# Fitting a nanobody to a HicB antitoxin

The target was a HicB family antitoxin from Fusobacterium necrophorum, or possibly one domain of it: MKIIKQIVVFEKENNGYYVFLPEYPDIFTGGGPSKEDARYMIKDRLCCEVFWNQKFPLVTNKTIDDYKNNISKDCFIEEICFYYDIFVKKHWK

The starting binder was a nanobody: QVQLQESGGGLVQAGSSLRLACAATGSTSNIKAIGWYRQAPGKQRGMVAIIIGRSFLVYADSVKGRFTISRDNAKNTVYLQMNSLKPEDTATYYCHAIKAYSSYYGGGYTDYWGQGTQVTVSS

Predicted complex (target, then binder):
């Protein structure tokens, strides 16, 4: 059972969020309008990365505190932690 | 296509400052991240400072408090102010941009790299 644990930033847009990993800026998505939908979208994007990139580090050594001074008024940060296998089984046909 | 051109490198003594500039030209819409990486001989290329989205700034621990990244959107130019330079900052500094192909769901992206500018810090 693979666990994914990453720091994720949500930047507010007009009708949703630009969602990205500050440690891996090439991993990003759009999501919304709700925060819950944006969380779903970045989890899905992470699962795609893990599926296609066998070397992708599943668990970050970074914490929210590593980025606390980086936050603008339009952003919030979460630690996103979930099981890859459970997510894929539930959401990928 | 995006072209990235760096300038401002050189040879300086430890404790000095330098300011790098990266001018972006071409199809610069949908750039999602832009910033600076560096590579010293025998080492892997590593992140120095990046701007993600509108204003989320990320710095490598080794440069926090000494380097400042900024952007002039009118000029499509990103700057790296490097203060209190140390010999270990010696490297080729590369401008890097990530441009998204699609708008909402992040369908794909393209990396763009500049040619690099040399920074050499003597003790």
């Amino acid at each position: 059972m693979k666990i994914i644990k990453q720091i994720v930033v949500f930047e507010k847009e007009n009708n949703g969020y630009y969602v990205f990993l500050p440690e891996y800026p090439d991993i990003f998505t759009g999501g919304g309008p709700s925060k819950e939908d944006a969380r779903y979208m970045i989890k899905d994007r992470l699962c795609c990365e893990v599926f296609w990139n066998q070397k992708f580090p599943l668990v970050t050594n970074k914490t929210i505190d590593d980025y606390k001074n980086n936050i603008s008024k339009d952003c919030f940060i979460e630690e996103i932690c979930f099981y890859y296998d459970i997510f894929v089984k539930k959401h990928w046909k | 296509q995006v072209q990235l051109q760096e300038s401002g490198g050189g040879l300086v003594q430890a404790g000095s400052s330098l300011r790098l500039a990266c001018a972006a030209t071409g199809s610069t819409s949908n750039i999602k991240a832009i910033g600076w990486y560096r590579q010293a001989p025998g080492k892997q290329r590593g992140m120095v400072a990046i701007i993600i989205g509108r204003s989320f700034l990320v710095y490598a621990d080794s440069v926090k408090g000494r380097f400042t990244i900024s952007r002039d959107n009118a000029k499509n130019t990103v700057y790296l102010q490097m203060n209190s330079l140390k010999p270990e900052d010696t490297a080729t500094y590369y401008c890097h941009a990530i441009k998204a192909y699609s708008s909402y769901y992040g369908g794909g992206y393209t990396d763009y790299w500049g040619q690099g500018t040399q920074v050499t810090v003597s003790s």

Residues are numbered sequentially along each chain, without an antibody numbering scheme. In the starting model, the binder's CDR2 covered a largely hydrophobic patch formed by target V9, Y18, F20, P22, P25 and Y67, with acidic E11 and D74 at its rim. CDR3 lay against target D26, F28 and M41, while CDR1 touched Y18 and F28.

Every structure and effect described here was computed by comparing predicted complexes, and none was measured. Each mutant was built on, and judged against, the best design so far, called the incumbent.

## Along CDR2

The first mutant was V58->Y, at a CDR2 valine that only grazed target P22, Y67 and N70. It was predicted to weaken binding sharply. The model could no longer place the nanobody with confidence, perhaps because the gap beside these residues was too narrow for an aromatic ring.

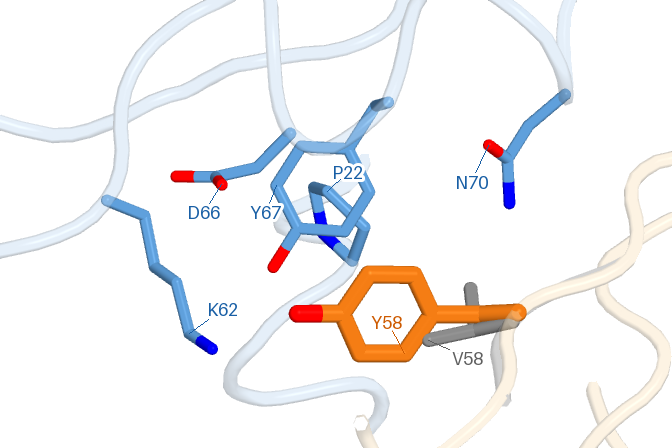
Binder V58->Y laid onto the incumbent's pose near target P22, Y67 and N70, with the old side chain gray, the new one orange and target residues blue. The close-ups each come from a single predicted structure, whose polar contacts are dashed; the text goes by what most predictions agree on, which may be fewer bonds.

G53->I put a branched side chain on a CDR2 glycine that brushed target E11 and Y18. The predicted effect was strongly negative, and no reliable pose emerged. Glycine takes little space and allows unusual backbone angles, and the loop may have needed either property.

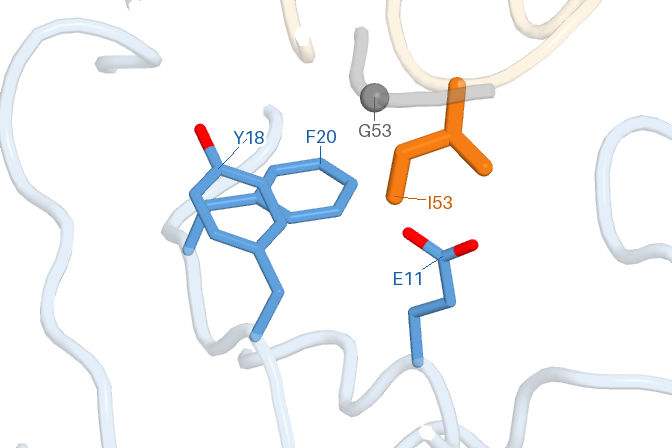
Binder G53->I with target E11, Y18 and F20.

L57->Y replaced a leucine whose backbone hydrogen-bonded to target N70. Predicted binding was essentially unchanged, so the starting design remained the incumbent. Tyrosine kept that bond and added nothing, as might be expected for a contact made through the main chain.

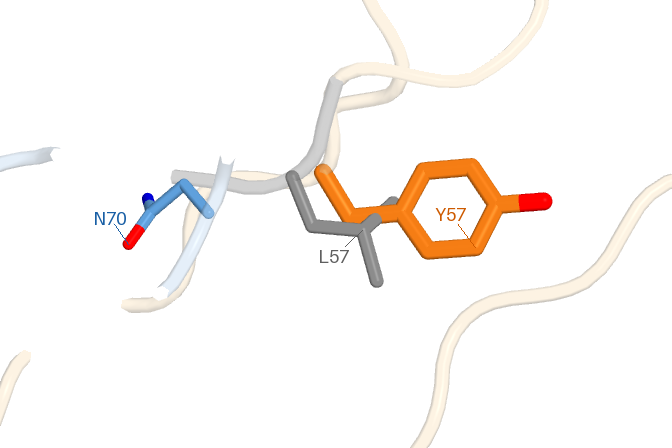
Binder L57->Y beside target N70.

## CDR3 and the hydrophobic patch

Y104->K changed a CDR3 tyrosine that had no consistent contact with the target. It was computed to be highly unfavorable, leaving the binding mode uncertain. The contacts did not explain this, though the ring may have helped shape the loop.

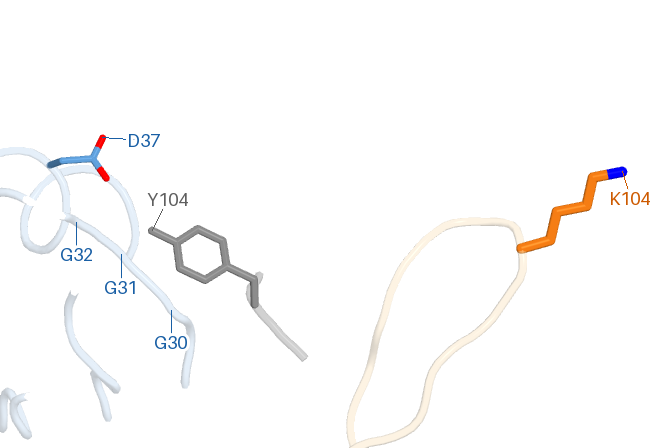
Binder Y104->K laid onto the incumbent's pose near target G30, G31, G32 and D37.

I50->L + G106->A altered a CDR2 isoleucine resting on target P25 and a CDR3 glycine just within reach of target T29. The predicted effect was neutral, and neither change was kept. Leucine still lay on P25, while alanine had no lasting contact. The P25 contact apparently tolerated a differently shaped aliphatic group.

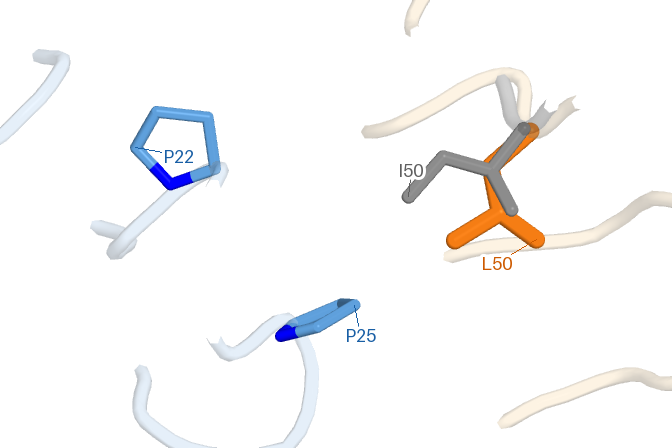
Binder I50->L with target P22 and P25.

F56->Q removed a CDR2 ring nestled among target V9, F20, P22, Y67 and N70. This was predicted to diminish binding severely, and the complex had no dependable pose. A flexible, polar glutamine was probably a poor substitute for phenylalanine in so greasy a pocket.

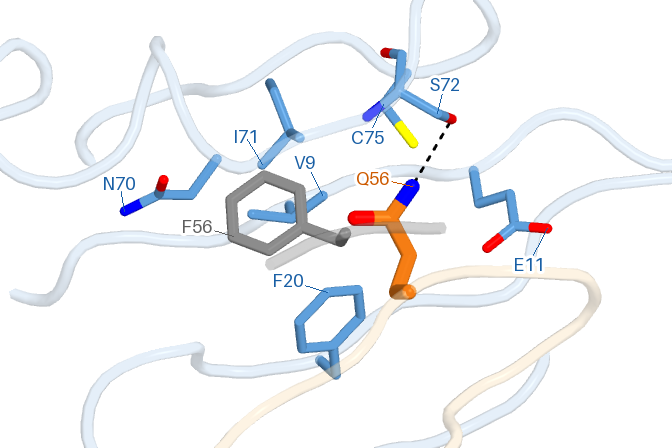
Binder F56->Q with target V9, F20, N70 and their neighbors.

K32->E + F56->W enlarged the same ring and reversed the charge of a CDR1 lysine lying against target Y18 and F28. The pair was computed to be very unfavorable, again without a trustworthy pose. Tryptophan may have overfilled the pocket, or glutamate may have suited the aromatic surface poorly. The two could not be separated.

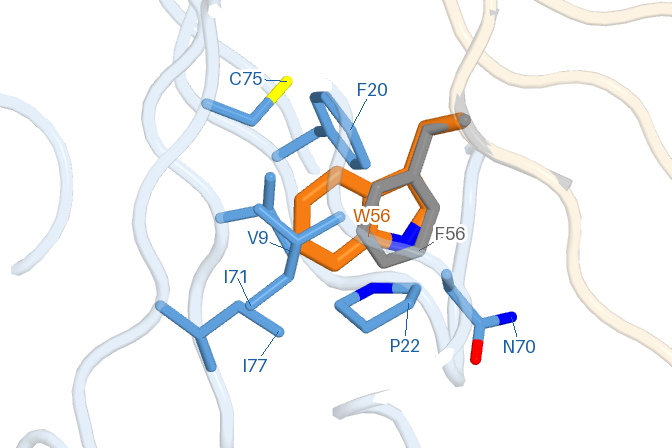
Binder F56->W laid onto the incumbent's pose among target V9, F20, P22, N70 and I71.

## CDR2 from N70 to the acidic rim

L57->P returned to the leucine whose backbone bonded to target N70. It was predicted to strengthen binding, and this mutant became the incumbent. Proline preserved the hydrogen bond and also pressed against N70, while binder V58 settled onto target P22. Since tyrosine had made no difference here, the benefit plausibly came from proline's compact ring restraining the backbone in a useful shape.

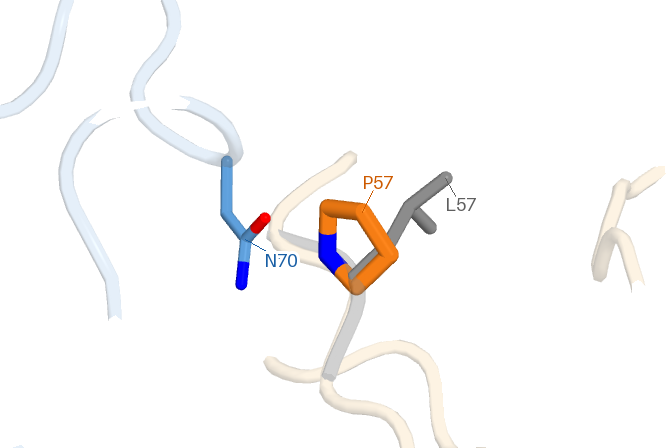
Binder L57->P beside target N70.

R54->K + Y104->P came next. In the incumbent, the CDR2 arginine formed salt bridges with target E11 and D74 and hydrogen bonds involving E11 and the K12 backbone, while the CDR3 tyrosine now leaned on target G30. The predicted effect was negative. Lysine retained the hydrogen bonds but lost both salt bridges, and proline scarcely reached G30. Arginine's broad guanidinium group may be better at spanning two acids, although the missing tyrosine could also have been responsible.

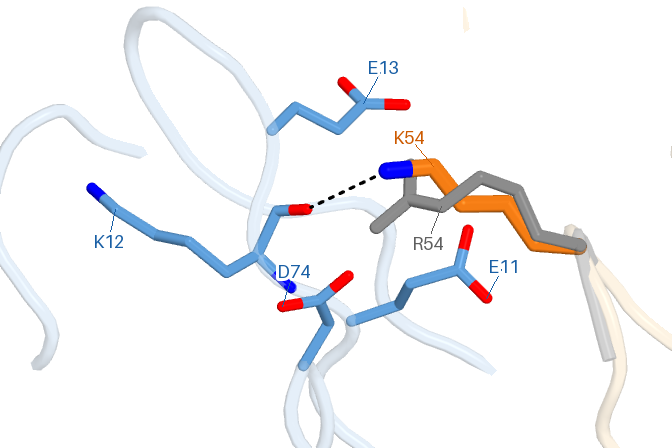
Binder R54->K with target E11, K12, E13 and D74.

I52->W enlarged a CDR2 isoleucine seated on target F20, P22 and P25. It was predicted to weaken binding greatly, and no convincing pose was found. The indole was probably too bulky for a spot that isoleucine already filled.

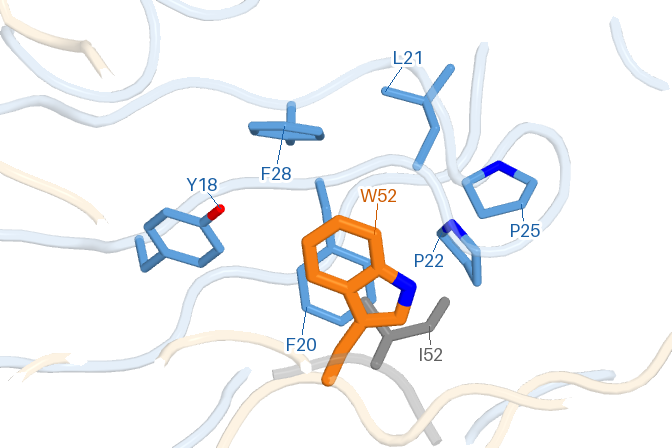
Binder I52->W with target Y18, F20, P22, P25 and nearby residues.

## Around P22 and P25

V58->Y + I98->V + Y105->N changed the valine now lodged against target P22 and Y67, a CDR3 isoleucine on target P25, D26 and F28, and a CDR3 tyrosine on target M41. Together they were computed to be strongly unfavorable, and the pose became unreliable. V58->Y had done similar damage alone, so this said little about the two smaller CDR3 side chains.

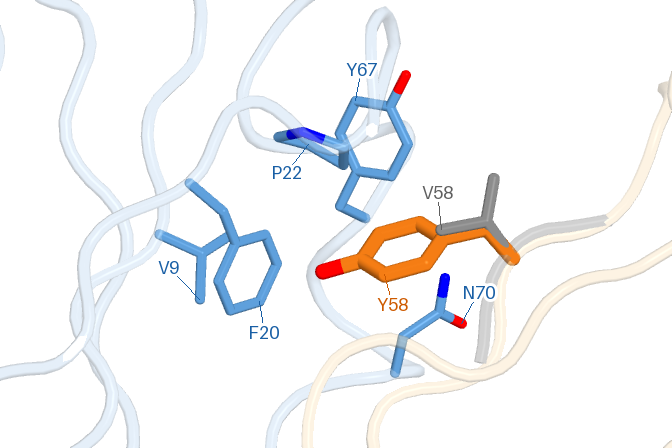
Binder V58->Y laid onto the incumbent's pose near target P22, Y67 and N70.

A33->V + V58->D paired a change at a CDR1 alanine that skimmed target P25 with another at the valine on P22 and Y67. The predicted effect was heavily negative, with no well-defined complex. Burying a carboxylate against nonpolar residues would be costly, which fit a preference for a small hydrophobe at 58, but crowding at 33 was also possible.

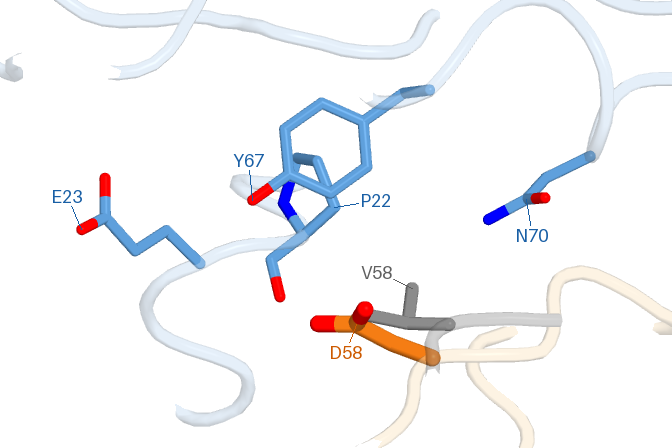
Binder V58->D with target P22, E23, Y67 and N70.

## The charged edges

G108->T + Y109->K changed two CDR3 neighbors. The glycine had no regular target contact, while the tyrosine hydrogen-bonded to target D26 and lay against D26 and F28. The pair was predicted to boost binding and joined L57->P in the incumbent.

Lysine formed a salt bridge with D26 and still rested on F28, whereas threonine stayed clear of the target. Elsewhere, binder I52 picked up target Y18, and binder S103 gained a hydrogen bond to target E13 and a main-chain pairing with G30. Charge complementarity and a resettled loop were both plausible causes, and neither change was tested alone.

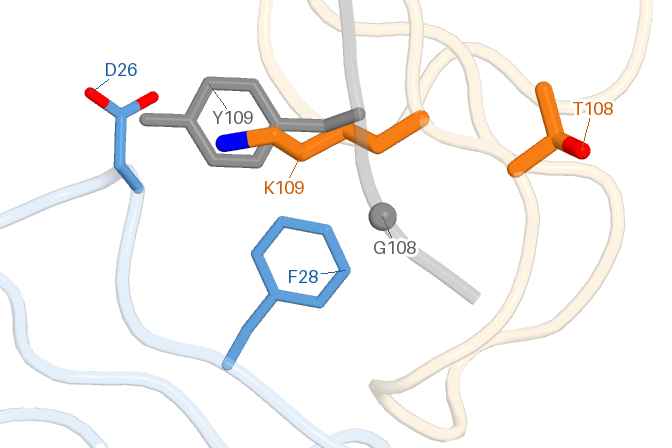
Binder G108->T + Y109->K with target D26 and F28.

I50->V + S55->R + Y101->D altered the isoleucine on target P25, a CDR2 serine at the fringe of target E11 and S72, and a CDR3 tyrosine without a stable target contact. The combination was computed to be favorable, and all three changes were carried forward.

Arginine lay along S72, hydrogen-bonded to it and formed a salt bridge with target D74. Valine still covered P25, and the new aspartate did not engage the target. A like-charge approach between binder D111 and target D26 also disappeared. A second arginine at the acidic rim was an appealing explanation, though its share was not isolated.

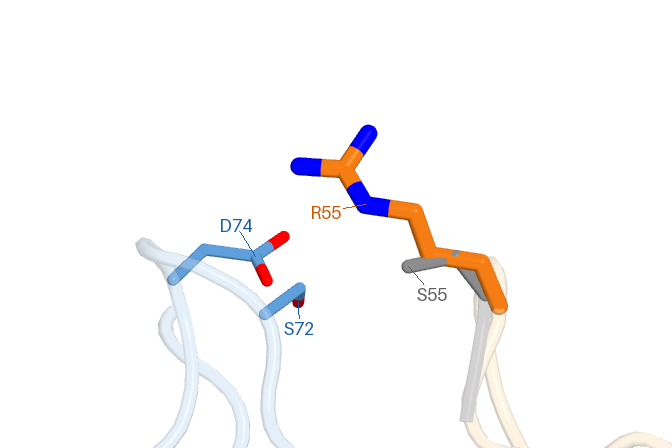
Binder S55->R with target S72 and D74.

## Around Y18 and F28

K32->L + S102->D + S103->H changed residues in CDR1 and CDR3. The lysine touched target Y18 and F28 and made a backbone hydrogen bond to Y18. S102 lightly brushed F28, while S103 contacted Y18 and bonded to target E13 and G30. The mutant was predicted to diminish binding drastically, and the model settled on no firm pose. Histidine may have disrupted the serine's hydrogen bonds, or the lost lysine and added aspartate may have clashed electrostatically with the nearby acids.

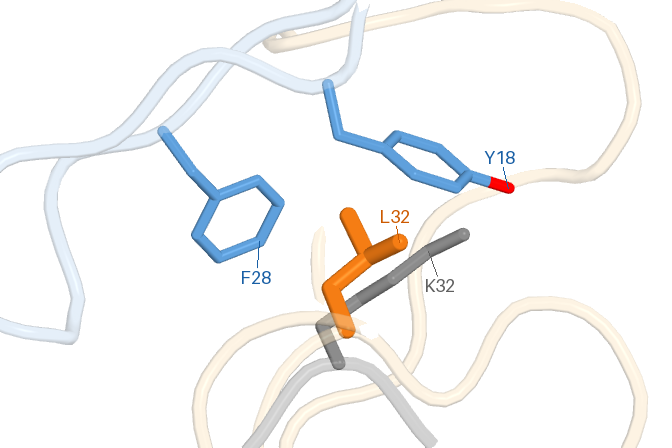
Binder K32->L with target Y18 and F28.

I52->V + S102->R trimmed the isoleucine on target Y18, F20, P22 and P25 and lengthened the serine beside F28. The predicted effect was large and negative. Valine held F20 and P25 but no longer reached Y18 or P22, and arginine found no steady partner. Binder S103 also lost its bond to target E13, and binder Y104 came away from target G30 and G31. Alongside the tryptophan result, this suggested a close size requirement at 52, although arginine may have done the harm by displacing CDR3.

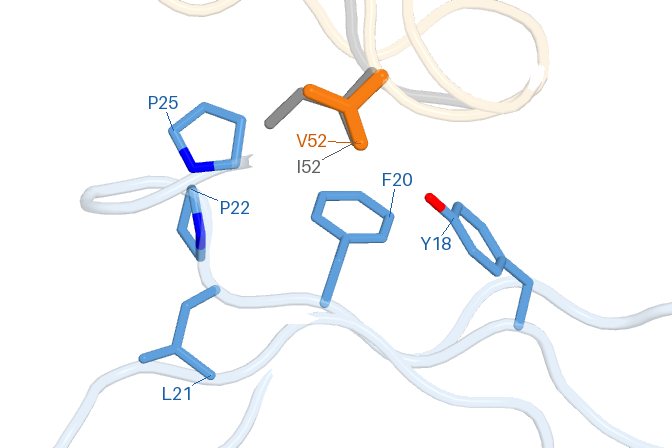
Binder I52->V with target Y18, F20, L21, P22 and P25.

## The whole interface

The best design carried I50->V + S55->R + L57->P + Y101->D + G108->T + Y109->K. It had a confidently modelled interface and was predicted to bind far more strongly than the start.

Its sequence was: QVQLQESGGGLVQAGSSLRLACAATGSTSNIKAIGWYRQAPGKQRGMVAVIIGRRFPVYADSVKGRFTISRDNAKNTVYLQMNSLKPEDTATYYCHAIKADSSYYGGTKTDYWGQGTQVTVSS

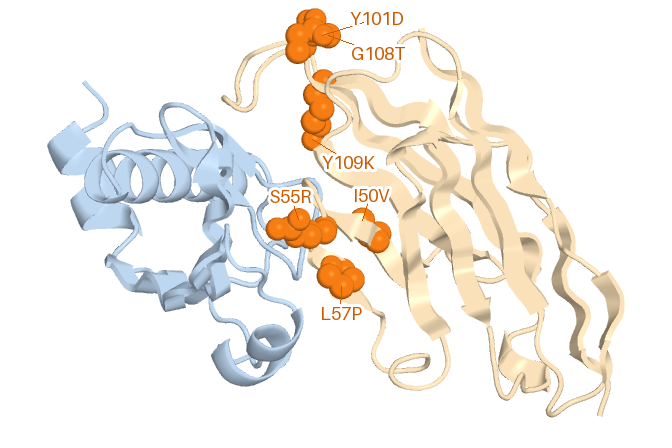
The final complex, with the target pale blue, the binder pale orange and side chains that differ from the start as orange spheres.

The predictions favor a closely fitted hydrophobic center in CDR2: isoleucine at 52 over target Y18, F20, P22 and P25, phenylalanine at 56 in the pocket by V9 and Y67, and valine at 58 on P22. They also favor glycine at 53 and proline at 57, beside target N70. Position 50 appears to accept several aliphatic side chains.

Around that center, the preferred models place positive charge against the target's acids, though this evidence comes from combined changes. Binder R54 spans E11 and D74, R55 joins it at D74, and K109 lies on F28 near D26, bonding to that residue's backbone in the final model. Binder K32, I98 and A100 also cover F28. A small polar S103 bonds to target E13 and G30, while aromatic Y104 and Y105 extend the interface over G30, G31 and the helix from M41 to C48.

The predictions argue most clearly against extra bulk at 52, 53 or 58, a polar replacement for F56, and lysine in place of Y104. With less certainty, they also discourage shrinking I52, enlarging F56, putting an acid at 58, or replacing K32, R54, S102 or S103.